# Reading the interface of a helical minibinder

The starting design is a 66-residue minibinder that rests its first and third helices against an HTH araC/xylS-type domain-containing protein from a candidate division KSB1 bacterium.

Target: MPKQTAIAQAIGFLKANWLDGKSLKEIAHLHRVDAGNLVRAFRKQEGMTVKQFVDQKRKEHVLARLSDMKFLGYAIGAELGFANDLAFYRWVKRAFGVSFVELRARNSGDQKPGRSAKTIKE

Starting design: DPDLEELAGYMAENYVEFIRSLGLDPAELTEDEVRRIAERAADSGDRERFVRHMLIGYRTFMKLIQ

Here is the predicted structure of the unmutated complex.
Amino acid sequence: MPKQTAIAQAIGFLKANWLDGKSLKEIAHLHRVDAGNLVRAFRKQEGMTVKQFVDQKRKEHVLARLSDMKFLGYAIGAELGFANDLAFYRWVKRAFGVSFVELRARNSGDQKPGRSAKTIKE
Amino acid sequence: DPDLEELAGYMAENYVEFIRSLGLDPAELTEDEVRRIAERAADSGDRERFVRHMLIGYRTFMKLIQ
């Protein structure tokens, strides 16, 4: 049966491929380890559950994208594998307590009125 | 549909934020100007979706301030 090396490899795979959406059972199967042992080892090594880890990684991903104003929430939601745009926007509000745009505004400071549209050319 | 209205609200927020980031006033643009700005800003592989989001956001925003 797989030993500590196989469990360590499974944890490494999970951390490197958190976006793939593979369940913990799938990862345990791929690495030929007991799923219960994987769960306990992950929690011991990382100090959090797999679910908490993935949620934290999602939050970090959103925060890293905030500075690029061309990345609307739907694009970030697609990268994170959300089923639709509304699901992503709702998740942001639950996870951060504010809307996506409000979250970005806090990162960038207060917004000011812009220039007149008359400066826009064809 | 309440879900579509909720989504349109987020799109309006996105529109306002994006236009202000360019130094422009979101209330001062025409639909044609918004389309052109969105077309120039969009990545080539995502242009249609980006433009659609911006136009829905624009229309929703303009209704809210009328």

Along binder helix 1, D3 and E6 form salt bridges with target R90, while L7 and Y10 lie against target L86 and Y89. Farther along, binder N14 hydrogen-bonds to target Y89, and binder E17 pairs with target R104. Helix 3 covers target L72 and Y74.

All structures and changes in binding described here are computed, and none has been checked by experiment. Each mutant is built on the best design so far, and its mutations carry forward only if it improves on that design.

## Helix 1 and its partners

How does E6L affect the thermodynamic favourability of binding?

Prediction: It goes down sharply. Binder E6 touches target L86 and pairs with target R90, whereas the mutant cannot be placed reliably on the target. Leucine could suit L86 but offers R90 no charge, which suggests that the salt bridge matters.

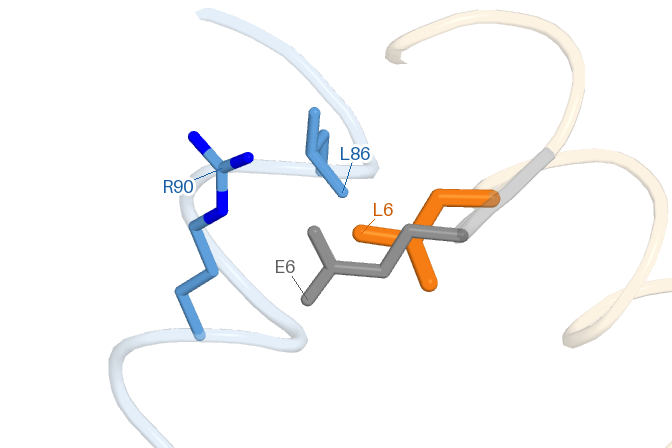
E6L near target L86 and R90, with the old side chain gray, the new one orange and target residues blue. Dashes in these pictures mark polar contacts in a single prediction; a bond that most other predictions lack is treated as absent in the text.

Should E17D/S21I be avoided?

Prediction: Yes, binding drops steeply. Binder E17 reaches target M69, V101 and R104, and binder S21 also touches M69. The mutant finds no dependable fit. Aspartate may be too short for the salt bridge, or isoleucine too bulky, but the two effects cannot be separated.

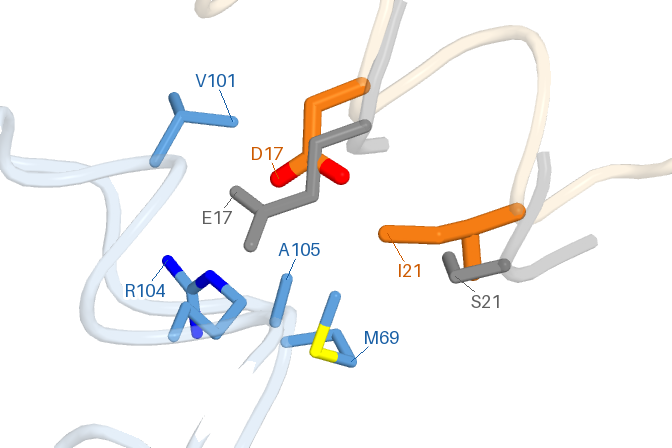
E17D/S21I beside target M69, V101, R104 and A105.

Is binding preserved, improved or reduced following M11Y/E17Y?

Prediction: Improved. Binder M11 has no steady partner, whereas Y11 hydrogen-bonds to target D85. Binder Y17 gives up the salt bridge but lies against target M69, V101, R104 and now A105, a surface that plausibly suits a broad ring. The binder shifts, and its S21 leaves target M69. Either mutation could account for the gain, and both carry forward.

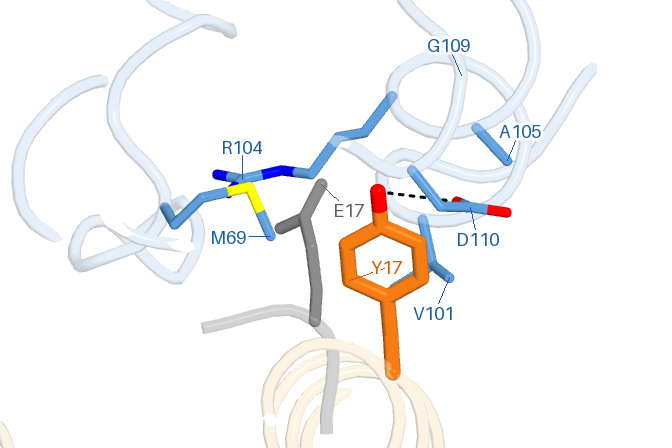
E17Y among target M69, V101, R104 and A105.

## Across both contact helices

What is the binding outcome of Y11N/N14M/L22M/H53Y?

Prediction: A large reduction. The mutations alter binder Y11 and N14, which hydrogen-bond to target D85 and Y89, and binder L22 and H53, which touch target I120 and Y74. Lost hydrogen bonds may contribute, but without a credible model of the complex the cause stays open.

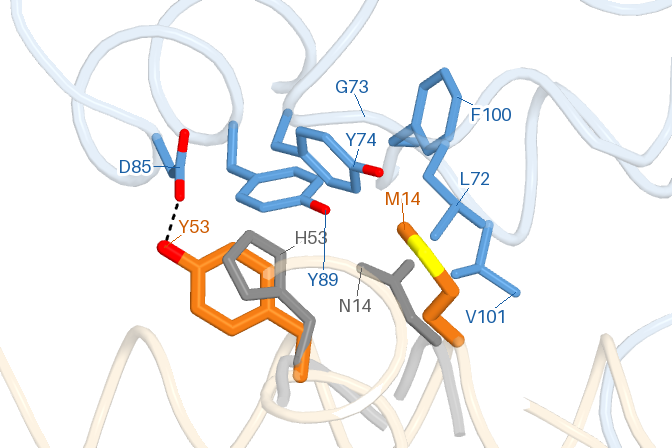
N14M/H53Y with target L72, Y74, D85 and Y89.

Could Y17R/R40Y/A41I/F50L cost the binder some of its grip?

Prediction: Yes, the grip loosens greatly. Binder Y17 rests on the patch around target R104, and binder F50 on target L72 and Y74, while R40 and A41 in binder helix 2 only graze the target. The mutant's placement is uncertain, though repulsion between the new arginine and R104 is one possible cause.

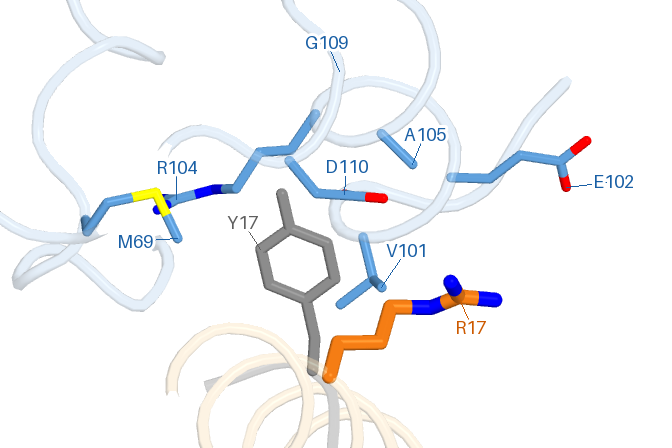
Y17R laid onto the earlier design's pose, near target M69, V101 and R104.

Which direction does binding move with E6Q/L24D/R36K/R49M?

Prediction: Far downward. Beforehand, binder E6 pairs with target R90, binder L24 and R49 touch target K121 and Y74, and binder R36 has no steady contact. No clear arrangement emerges afterwards. Removing the charge at position 6 echoes E6L, although the other mutations may share the blame.

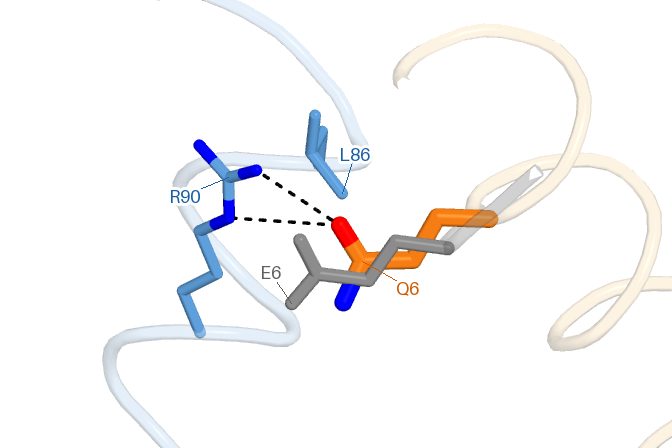
E6Q beside target L86 and R90.

## The middle of helix 1

What happens to the favourability of binding with D3Y/E13V/L22V/D43E?

Prediction: It falls a long way. Tyrosine cannot reproduce binder D3's salt bridge to target R90, nor valine binder E13's hydrogen bond to target S99. The residues meeting target I120 and K70 change too. With the mutant's position unresolved, no single cause stands out.

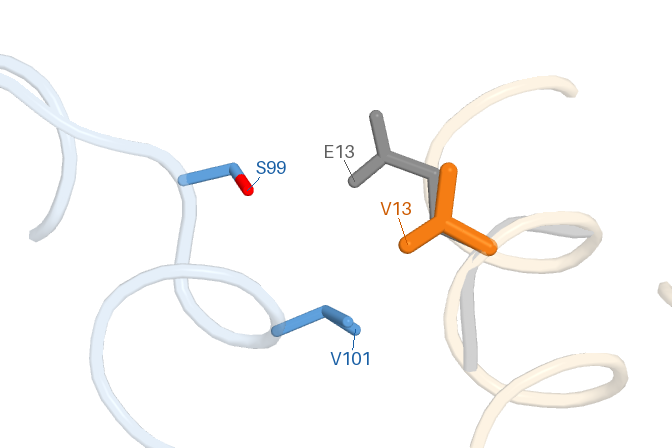
E13V overlaid on the earlier design's pose, beside target S99 and V101.

Should E13K be avoided?

Prediction: Yes, binding is much weaker. Binder E13 hydrogen-bonds to target S99 and touches V101, and lysine alone leaves the binder without a convincing fit. A positive charge may be unwelcome on a target face that carries K93 and R104.

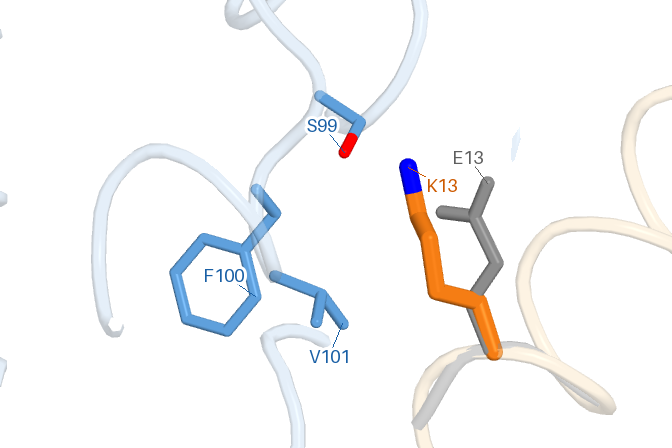
E13K overlaid on the earlier design's pose, near target S99, F100 and V101.

Does N14I/D43N preserve, improve or reduce binding?

Prediction: It reduces binding severely. Isoleucine lacks the polar group with which binder N14 bonds to target Y89, and asparagine lacks the charge that pairs binder loop residue D43 with target K70. Either loss might explain why no well-defined complex emerges.

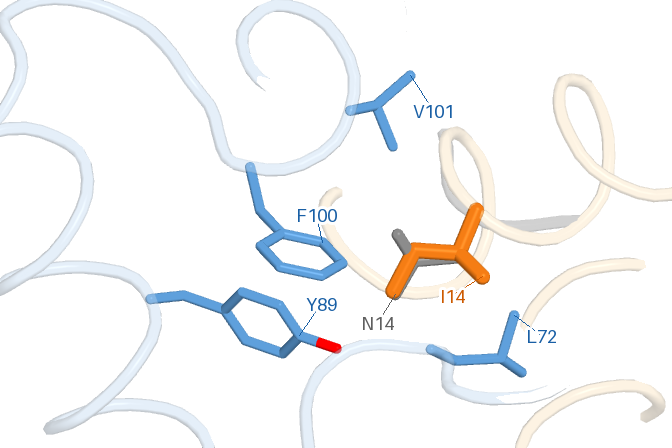
N14I laid onto the earlier design's pose, among target L72, Y89, F100 and V101.

What outcome does Y10E/L29Q have for binding?

Prediction: A large reduction. Binder Y10 lies against target L86 and Y89, while L29, in a binder loop, has no steady target contact. The mutant has no trustworthy placement. Losing the ring is a plausible cause, though L29Q could also disturb the binder's own fold.

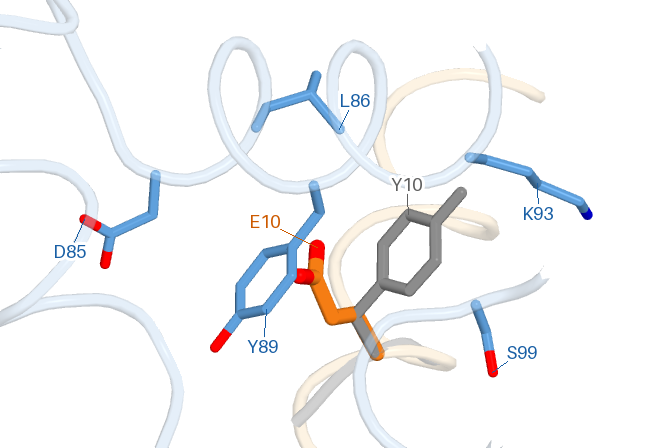
Y10E laid onto the earlier design's pose, near target L86, Y89 and K93.

Could N14E cost the binder some of its grip?

Prediction: No, the grip tightens greatly. Like asparagine, binder E14 touches target L72 and hydrogen-bonds to Y89. It also nestles against target Y89, F100 and V101 and bonds to the backbone of G73, probably helped by its extra length and its carboxylate. As the binder shifts, its Y10, F18 and H53 gain contacts with target K93, M69 and L72, respectively. N14E joins the best design so far.

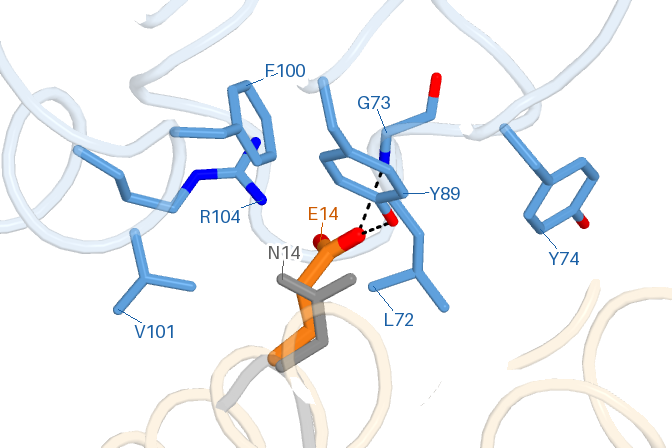
N14E among target L72, G73, Y89, F100 and V101.

Which way does binding move with Y11M/Y17E?

Prediction: It stays about flat. Restoring these starting residues removes binder Y11's contacts with target D85 and Y89, along with binder Y17's hydrogen bonds to target S108 and D110. Binder H53 also loses a bond to Y89. However, E17 regains its salt bridge to target R104, which may compensate. The tyrosines are retained, though with E14 present they seem dispensable as a pair.

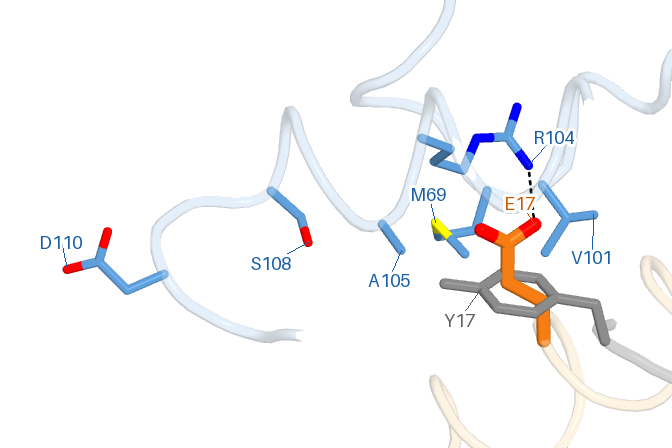
Y17E beside target M69, R104, S108 and D110.

How is the favourability of binding affected by L7F/Y10H?

Prediction: It drops sharply. Binder F7 loses leucine's contact with target Y89, and binder H10 keeps Y89 but loses target L86 and K93. Elsewhere, binder Y11 and H53 stop packing against target Y89 and L72, and binder E13 loses its bond to target S99. The original pair appears to fit this surface better, helping to seat its neighbours.

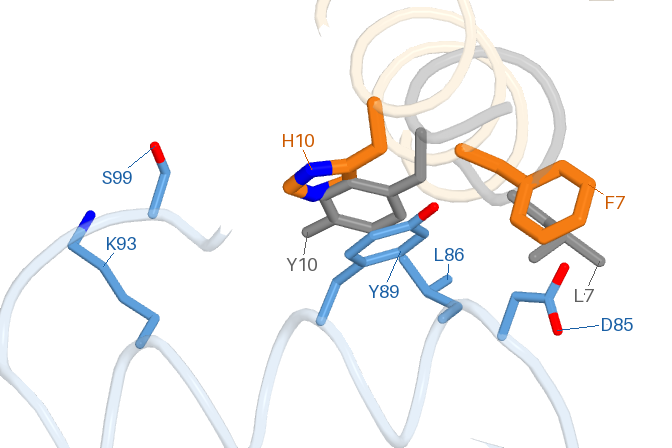
L7F/Y10H with target D85, L86, Y89 and K93.

## Around target L72, Y74 and D85

Should E13D/F18Q/F50N/H53V be avoided?

Prediction: No, it boosts binding. Binder Q18 replaces packing against target M69 with a hydrogen bond to its backbone, and touches target L72. Binder N50 gives up contacts with target K70 and L72 but keeps the backbone bond to Y74, adding another hydrogen bond and packing there. Binder V53 retains only Y74, and binder D13 only target V101.

Nearby, binder D46 swaps its earlier Y74 contacts for a backbone hydrogen bond, and binder E14 stops packing against target Y89. The new polar contacts may outweigh these losses, but no mutation can take the credit alone. All four carry forward.

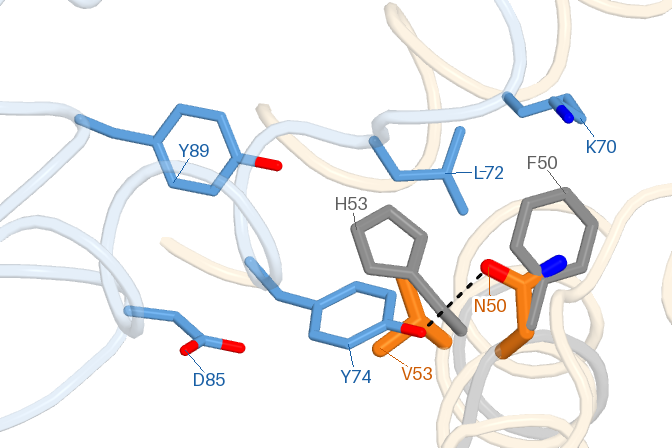
F50N/H53V near target K70, L72, Y74 and Y89.

Is binding preserved, improved or reduced after E6D/L7Y/Y11W/R49I?

Prediction: Greatly reduced. Binder L7, Y11 and R49 all meet target D85, through packing, a hydrogen bond and a salt bridge, while binder E6 pairs with target R90. The mutant settles into no reliable position. Larger rings might crowd the site, isoleucine cannot form a salt bridge, and aspartate may fall short of R90.

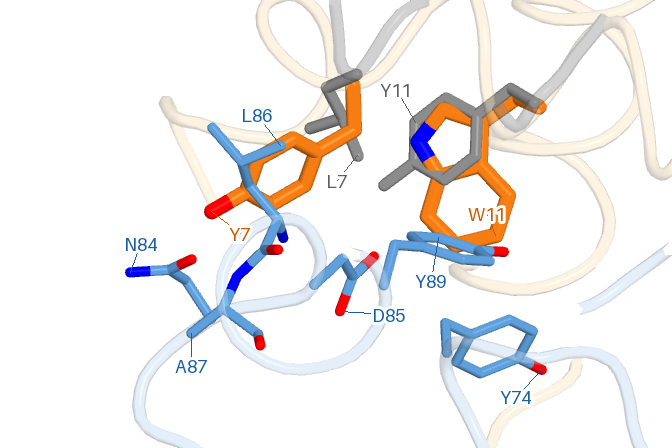
L7Y/Y11W laid onto the earlier design's pose, near target D85, L86 and Y89.

What is the binding outcome of Q18L/M54L?

Prediction: No meaningful shift. Binder L18 packs against target M69 instead of bonding to its backbone, and binder L54 touches target L72 as methionine does. Binder E14 regains packing with target Y89, while binder Y17 loses its bond to target D110. These exchanges appear to balance, and neither mutation is kept.

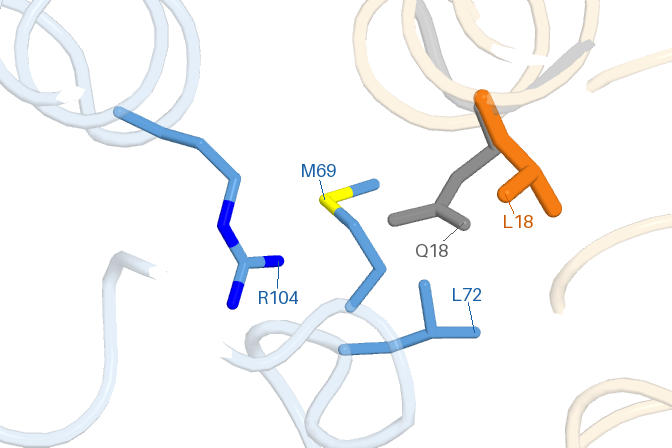
Q18L beside target M69, L72 and R104.

## The whole interface

The best design overall carries M11Y/E13D/N14E/E17Y/F18Q/F50N/H53V. It is predicted to bind far better than the start, with a confidently modelled interface.

Final design: DPDLEELAGYYADEYVYQIRSLGLDPAELTEDEVRRIAERAADSGDRERNVRVMLIGYRTFMKLIQ

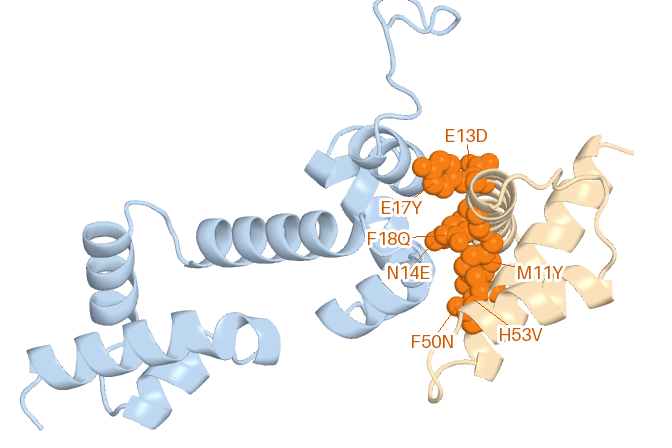
The final complex, with the target pale blue, the binder pale orange and side chains that differ from the start as orange spheres.

The predictions most clearly favour glutamate at binder position 14, where it bonds to target G73 and Y89 and, in the final complex, pairs with R104. They also favour glutamate at 6, facing target R90, and an acidic residue at 13.

Evidence from combined mutations supports leucine at binder position 7 and tyrosine at 10, over target L86 and Y89. It also supports keeping binder D3, D43 and R49 opposite target R90, K70 and D85. Around target Y74, binder asparagine 50 and valine 53 work as part of a favourable set. Other binder positions look more permissive: 11 and 17 accept two tyrosines or methionine with glutamate, and 18 and 54 tolerate leucine together.

The predictions argue against leucine at 6 and lysine at 13. More tentatively, they favour avoiding hydrophobic residues at 14, aromatic rings at 7, glutamate or histidine at 10, and aspartate or arginine at 17.